Reshaping a nanobody against a DUF3850 domain-containing protein

A lysine on one strand of the target, a DUF3850 domain-containing protein, offered a binder two things at once: a charged tip for a salt bridge and a backbone for hydrogen bonding. Aromatic and charged residues made up much of the surrounding site.

Target sequence: MTTVHDVKIEPRWFDRIQQSEKFAEVRYDDRDYQAGDRIRFWRTDLPEYGHSIERRITHVLRGVDGLSDGYVVLSLSDPRLDQLRGRLDRALDENSRLARSNRGLRGANTRLRNAR

Starting nanobody: AVQLQASGGGFVQPGGSLRLSCAASGFIFGVDAMGWFRQAPGKEREFVSAIFPSGRRAYYADSVKGRFTISRDNSKNTVYLQMNSLRAEDTATYYCARDISFYDGPDVEKGEYDVWGQGTQVTVSS

In silico complex, binder last:
């Protein structure tokens, strides 16, 4: 079961996430963030927070020198990489299917040749 | 539109209890802190309590610490104020409000409250 955390963000940082320039967030951990959760960022320059962008949290850095107590660093997924991995996985599955089909056809051809 | 509706006020004897509710609509409830304020006749509105967006931390005015408990249920878009051991000086109209400040940790002193509910009257009298 995937948890989605709704948070607000300044428009300038929203833009950096949207432009694939920003992959880290420093946050007070009032949400108890976990790797595998999703975070949904809402822009604060609209009255009802009408626009959002969603990322997967890939890692949560806790309890290191240089962070104030209670703060964490969230590592965010790169959706371009996720898309490419999905395309690769589908290509590998098709290749495996074709390889099994090809072995079947080679076997059938061998049987046909030997029956003659 | 953003709307807040406070309810649950009433008449109670000293030492009694009341639970206030504030229903919210028209925004993503779980992204903002929420607060309770009160105003007695002839006095300025004063801060009572505030709660973090997740509901995991709360802040209280000194005058109510140990007697009042703020909570929220983000699945119901509602914030609550449980008021115990009520005193005559708690008599006031109570208001809930949305804090739109960009929240950045345990320091909640700089709330920026933009939307206010209609008040609910609490009267503590023997």
């Amino acid at each position: 079961m995937t948890t989605v955390h709704d948070v607000k963000i300044e428009p300038r940082w929203f833009d950096r996430i949207q432009q694939s320039e920003k992959f880290a967030e420093v946050r007070y951990d009032d949400r108890d963030y976990q790797a595998g959760d999703r975070i949904r960022f809402w822009r604060t320059d609209l009255p009802e927070y009408g626009h959002s962008i969603e990322r997967r949290i890939t890692h949560v850095l806790r309890g290191v020198d240089g962070l104030s107590d209670g703060y964490v660093v969230l590592s965010l997924s790169d959706p371009r990489l996720d898309q490419l991995r999905g395309r690769l996985d589908r290509a590998l599955d098709e290749n495996s299917r074709l390889a099994r089909s090809n072995r079947g056809l080679r076997g059938a051809n061998t049987r046909l040749r030997n029956a003659r | 539109a953003v709307q807040l509706q406070a309810s649950g006020g009433g008449f109670v004897q000293p030492g009694g209890s009341l639970r206030l509710s504030c229903a919210a609509s028209g925004f993503i409830f779980g992204v903002d802190a929420m607060g309770w304020f009160r105003q007695a006749p002839g006095k300025e509105r004063e801060f009572v309590s505030a709660i973090f967006p997740s509901g995991r931390r709360a802040y209280y005015a000194d005058s109510v610490k140990g007697r009042f408990t703020i909570s929220r249920d983000n699945s119901k878009n509602t914030v609550y104020l449980q008021m115990n051991s009520l005193r005559a000086e708690d008599t006031a109209t109570y208001y809930c409000a949305r804090d739109i400040s960009f929240y950045d940790g345990p320091d909640v002193e700089k709330g920026e409250y933009d939307v206010w509910g209609q008040g609910t009257q609490v009267t503590v009298s023997s």

Every effect here came from comparing modelled complexes, so structures and outcomes alike were computed, not measured. Numbering runs sequentially along each chain and follows no antibody scheme. Each round began from the best design so far, called the parent sequence.

Once G30R/F102P was introduced in the first round, the predicted interaction strengthened. In the binder's CDR1, Gly30 had made a backbone hydrogen bond to target Arg31, whereas Arg30 formed a salt bridge with target Asp6, despite target Arg40 nearby. In CDR3, Phe102 had rested on target Lys8, while Pro102 lay against target Glu10, and binder Ile100 lost its backbone bond to Lys8. Neither replacement could be credited alone, and both were carried forward.

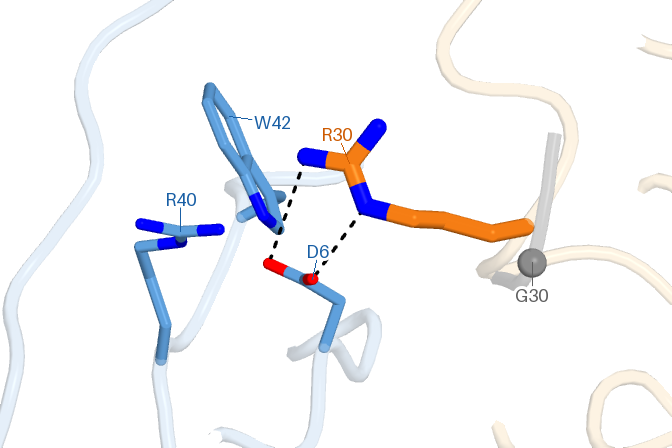
G30R is shown with the old side chain in gray, the new one in orange, and target Asp6, Arg40 and Trp42 in blue. Dashes in these pictures mark polar contacts in a single prediction; the text counts only contacts that most of the models share.

What S54D/D99N produced was weaker predicted binding. Ser54 in CDR2 had hydrogen-bonded to the backbone of target Asp30, but Asp54 touched only target Arg31, perhaps because the two carboxylates repelled each other. Binder position 99 kept its backbone bond to target Lys8.

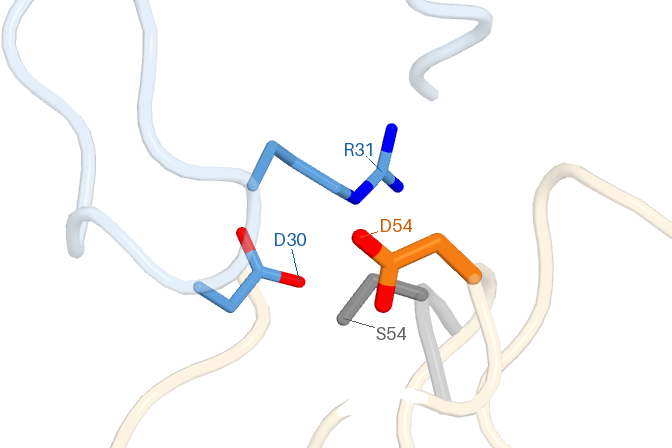
S54D is shown beside target Asp30 and Arg31.

The predicted effect of P53H/G105M, judged against the parent sequence, was a large reduction in binding. Binder Pro53 had rested against target Arg31, and binder Gly105 had only grazed target Tyr28 and Tyr71. Both replacements added bulk, but the variant could not be placed reliably, leaving its contacts unknown.

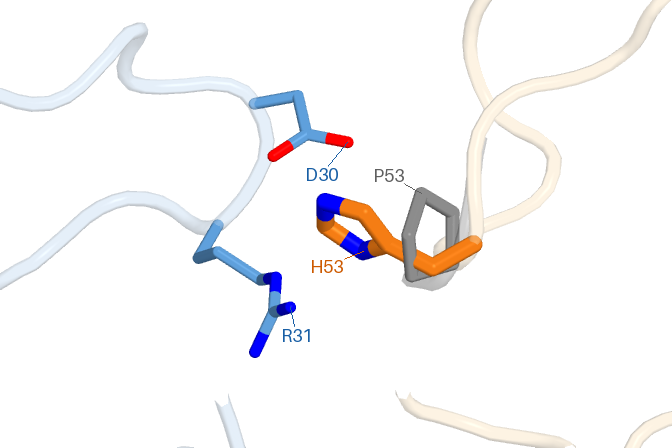
P53H is shown with target Asp30 and Arg31.

Once G26T was made, the modelled interaction persisted essentially unaltered. Threonine turned this CDR1 position's glancing contact with target Glu48 into a fuller one, to no evident benefit, and glycine stayed.

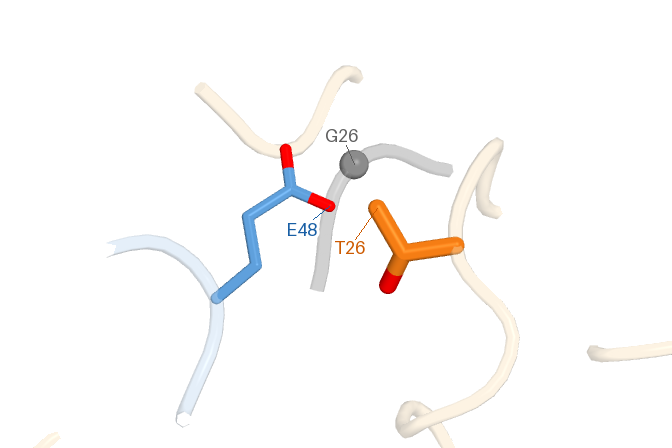
G26T appears next to target Glu48.

What F27Y/P106M produced was roughly unchanged predicted binding. Binder Tyr27 lay against target Glu48 and Tyr49, where phenylalanine had only brushed Glu48, while Met106 gave up most of proline's contact with target Tyr28 and Tyr71. A gain and a loss may have cancelled, and neither replacement was kept.

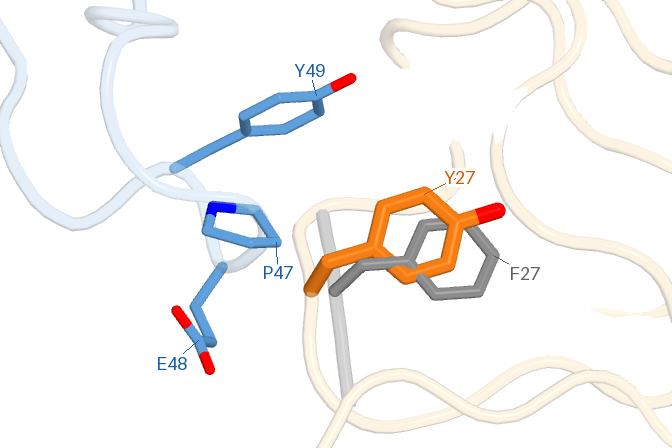
F27Y is shown with target Pro47, Glu48 and Tyr49.

The effect of G26H/P106S on computed binding was a reduction. Binder His26 reached target Glu48, as the neutral threonine had, but Ser106 left target Tyr28 and scarcely met Tyr71. Losing the proline ring against those aromatics was the likelier cause, although binder Pro53 also slipped off target Arg31.

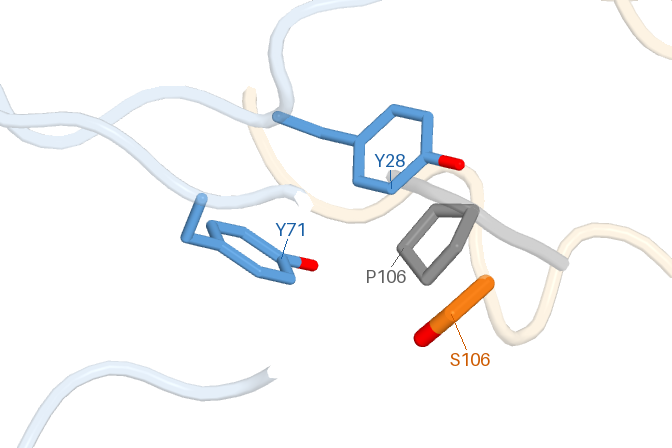
P106S appears with target Tyr28 and Tyr71.

Once I28Y/R57M was introduced, the predicted interaction weakened. Binder position 28 still touched target Trp42. Met57 lay against target Tyr28 and Asp30 but lacked arginine's hydrogen bond to that tyrosine, which may have contributed to the decline.

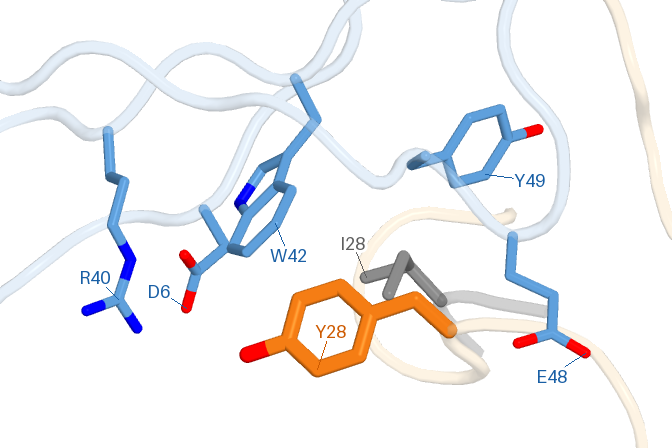
I28Y is shown among target Asp6, Arg40, Trp42, Glu48 and Tyr49.

What P53K/R56N produced was far weaker predicted binding, with no dependable model of the complex. Binder Arg56 had only skirted target Asp30, Arg31 and Asp32. Suspicion fell more on binder position 53, where a compact ring against target Arg31 became a long side chain of like charge.

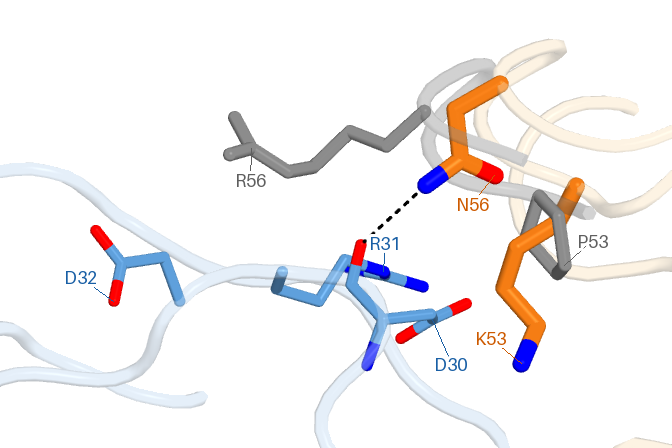
P53K/R56N is shown with target Asp30, Arg31 and Asp32.

The effect of P53Y was a steep fall in expected binding, and the nanobody found no clear placement. This single replacement showed that binder Pro53 mattered in itself. Histidine, lysine and tyrosine may all have been too large beside target Arg31, or unable to hold the CDR2 turn as proline did.

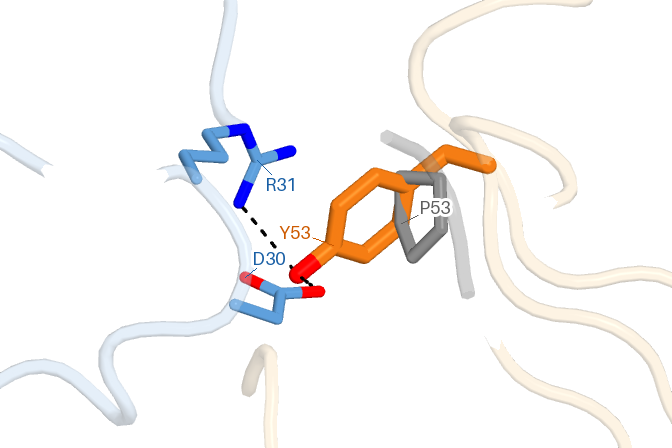
P53Y appears beside target Asp30 and Arg31.

Once R30W/D104W was introduced, the modelled interaction weakened sharply and its geometry became uncertain. The pair removed salt bridges from binder Arg30 to target Asp6, and from binder Asp104 to target Arg27 and Arg31. Bulky, uncharged tryptophan could replace none of these, though the two positions' shares of the loss were not separated.

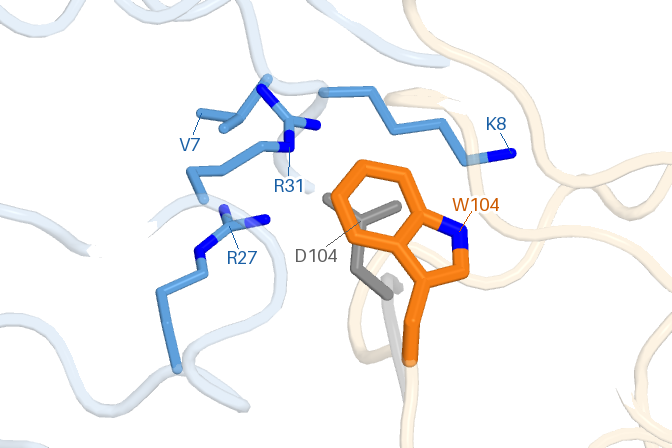
D104W is shown with target Val7, Lys8, Arg27 and Arg31.

What S101D/P102G produced was weaker computed binding. Binder position 101 kept its backbone bond to target Lys8, but Gly102 lost proline's contact with target Glu10. Glycine may also have loosened CDR3, and the added negative charge could have contributed.

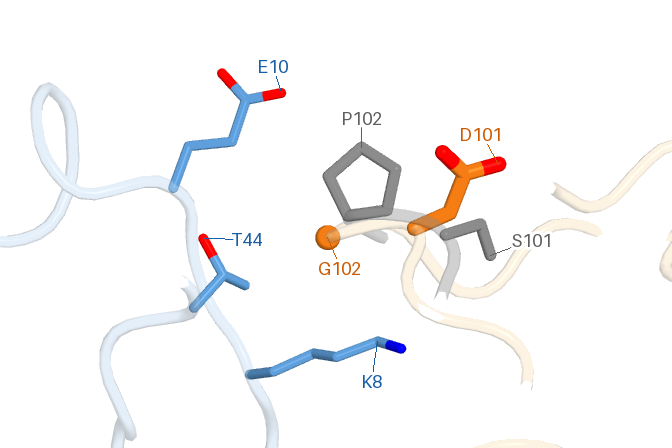
S101D/P102G appears with target Lys8, Glu10 and Thr44.

The predicted effect of V31W on binding was a large reduction. Binder Val31 had nestled among target Asp6, Val7, Lys8 and Trp42. No trustworthy arrangement emerged with tryptophan, suggesting that this space could not take a large ring system.

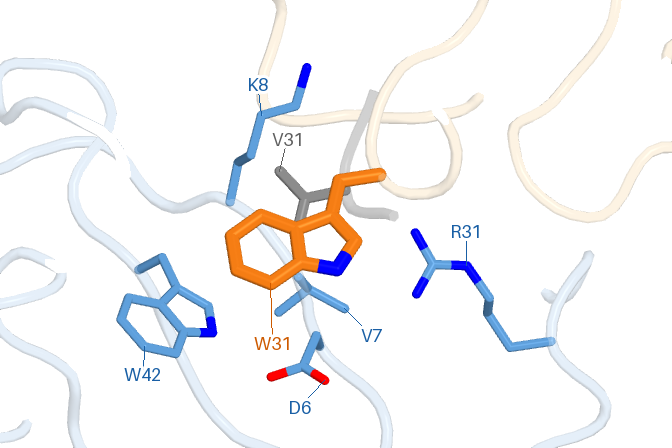
V31W is shown among target Asp6, Val7, Lys8, Arg31 and Trp42.

Once R30V was made, the predicted interaction stayed about the same. Valine still touched target Asp6, shedding both the salt bridge and the like-charge approach to target Arg40. Positive charge here therefore seemed to bring little net benefit, though the parent sequence kept arginine.

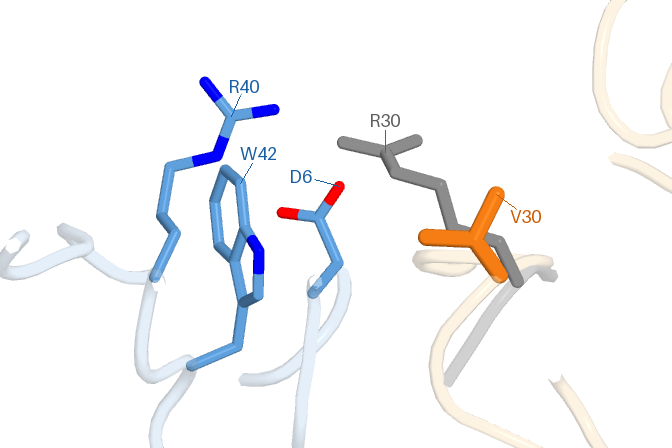
R30V appears with target Asp6, Arg40 and Trp42.

What V31E/R56F produced was much weaker predicted binding, without a credible bound arrangement. Glutamate would have put a negative charge into valine's snug place beside target Asp6. That seemed more damaging than changing the lightly engaged binder Arg56, but this round could not prove it.

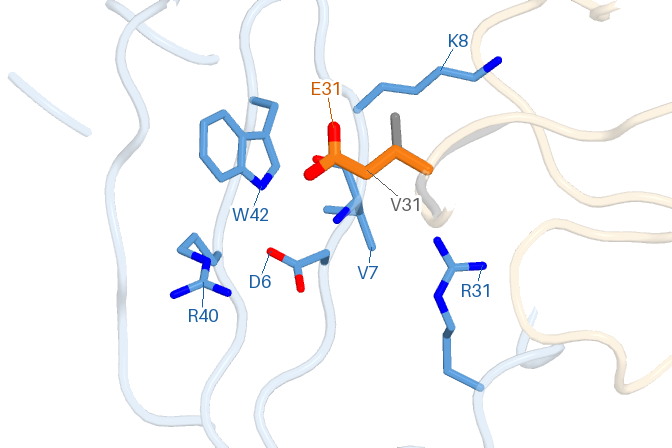
V31E is shown with the variant laid onto the earlier design's pose, among target Asp6, Val7, Lys8, Arg31, Arg40 and Trp42.

The effect of I28P on predicted binding was an improvement. Binder Pro28 kept isoleucine's contact with target Trp42 and added Tyr49. Binder Val2 also settled against target Pro47 and Glu48, and binder Phe27 against Glu48, suggesting that proline's constrained backbone shaped CDR1 to fit. The replacement joined the parent sequence.

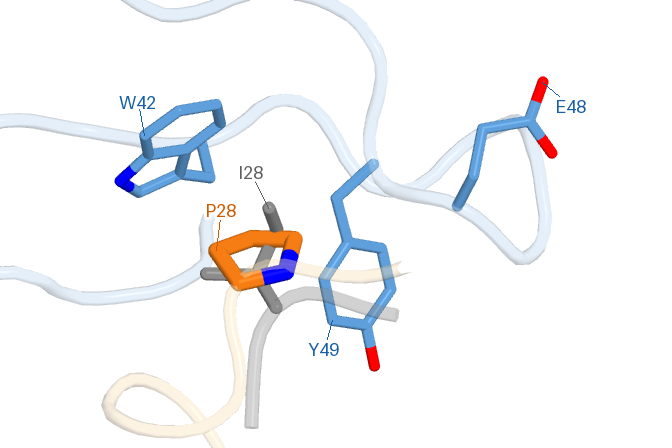
I28P is shown with target Trp42, Glu48 and Tyr49.

Once F52S/Y113W was introduced, the computed interaction strengthened. Binder Phe52 had leaned on target Tyr28 and Asp30. The smaller Ser52 hydrogen-bonded to Asp30, and binder Ser54 gained bonds to it too, although binder Arg57 lost its bond to target Tyr28. Hydroxyls plausibly suited that carboxylate better than a phenyl ring did. Binder position 113 made no lasting target contact before or after, but an indirect contribution remained possible. Both replacements were carried forward.

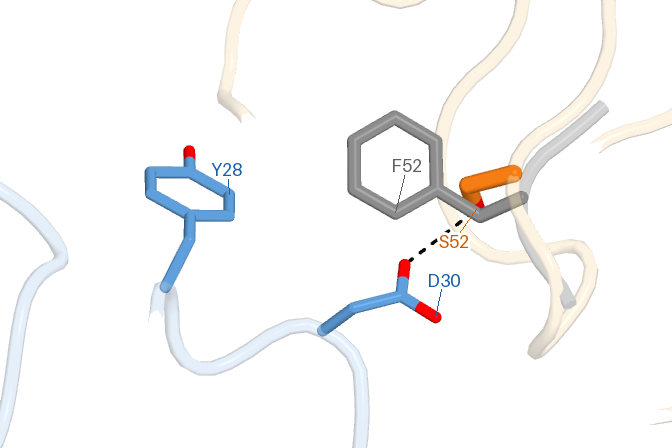
F52S appears beside target Tyr28 and Asp30.

What F27V produced was far weaker modelled binding. Binder Phe27 had lain against target Glu48, whereas valine met target Trp42. Binder Val2 and Arg98 lost their hold on target Pro47, and binder Asp32 its packing against target Tyr49. The aromatic ring apparently supported this whole side of the interface, consistent with the earlier tolerance of tyrosine.

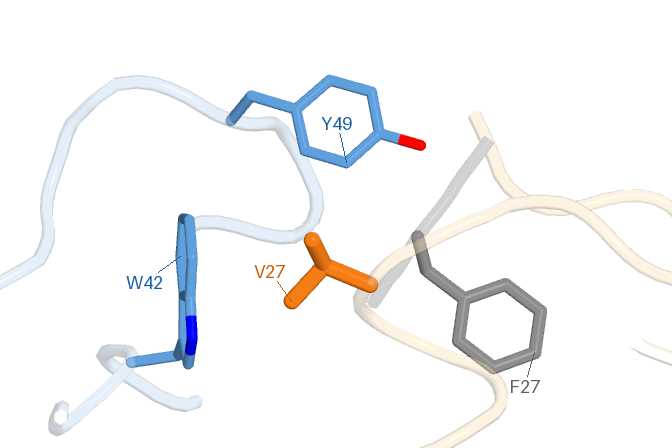
F27V is shown with the old binder laid onto the new pose, beside target Trp42 and Tyr49.

The effect of D32T/D99K was a severe drop in predicted binding, with no reliable placement. Binder Asp32 had formed a salt bridge with target Lys8 and a hydrogen bond with target Tyr49, while binder Asp99 held Lys8 through a backbone bond. Removing two acids and adding a lysine near Lys8 probably turned attraction into repulsion, though neither replacement was tested alone.

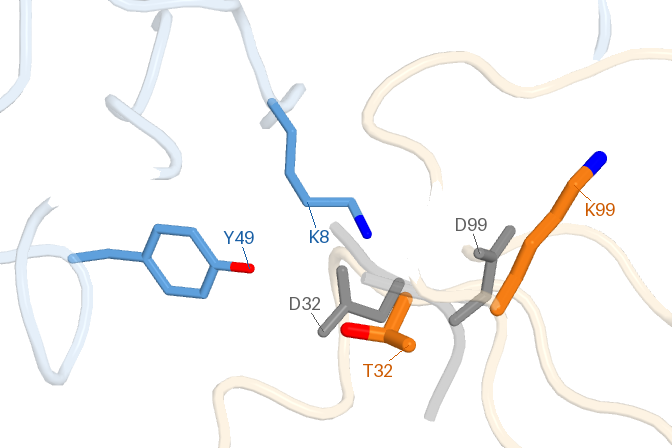
D32T/D99K appears with target Lys8 and Tyr49.

The best design overall carried I28P/G30R/F52S/F102P/Y113W. It was predicted to bind far better than the starting nanobody, with moderate confidence in its modelled interface.

Final sequence: AVQLQASGGGFVQPGGSLRLSCAASGFPFRVDAMGWFRQAPGKEREFVSAISPSGRRAYYADSVKGRFTISRDNSKNTVYLQMNSLRAEDTATYYCARDISPYDGPDVEKGEWDVWGQGTQVTVSS

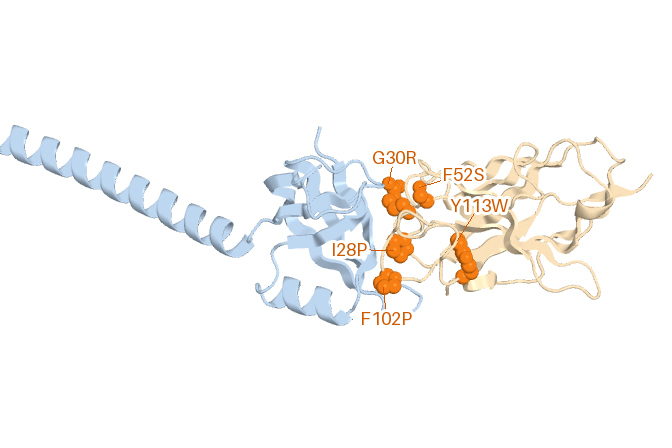
The whole final complex is shown with the target in pale blue, the binder in pale orange, and side chains that differ from the start as orange spheres.

Taken together, the predictions favored a binder that met target Lys8 with an acid at position 32 and backbone hydrogen bonds from positions 99 and 101. In CDR1 they favored an aromatic ring at 27, proline at 28 against target Trp42 and Tyr49, and a small nonpolar valine at 31, while 30 accepted arginine or valine. In CDR2 they favored serines at 52 and 54 for target Asp30, flanking a proline against target Arg31. In CDR3, on evidence from paired replacements only, they favored prolines at 102 and 106 and an acid at 104 facing the target's arginines.

The clearest things to avoid were bulky side chains at binder positions 31 and 53 and loss of the ring at 27. Paired replacements also argued against charge at 31, 53 or 54, and against stripping the acids near target Lys8.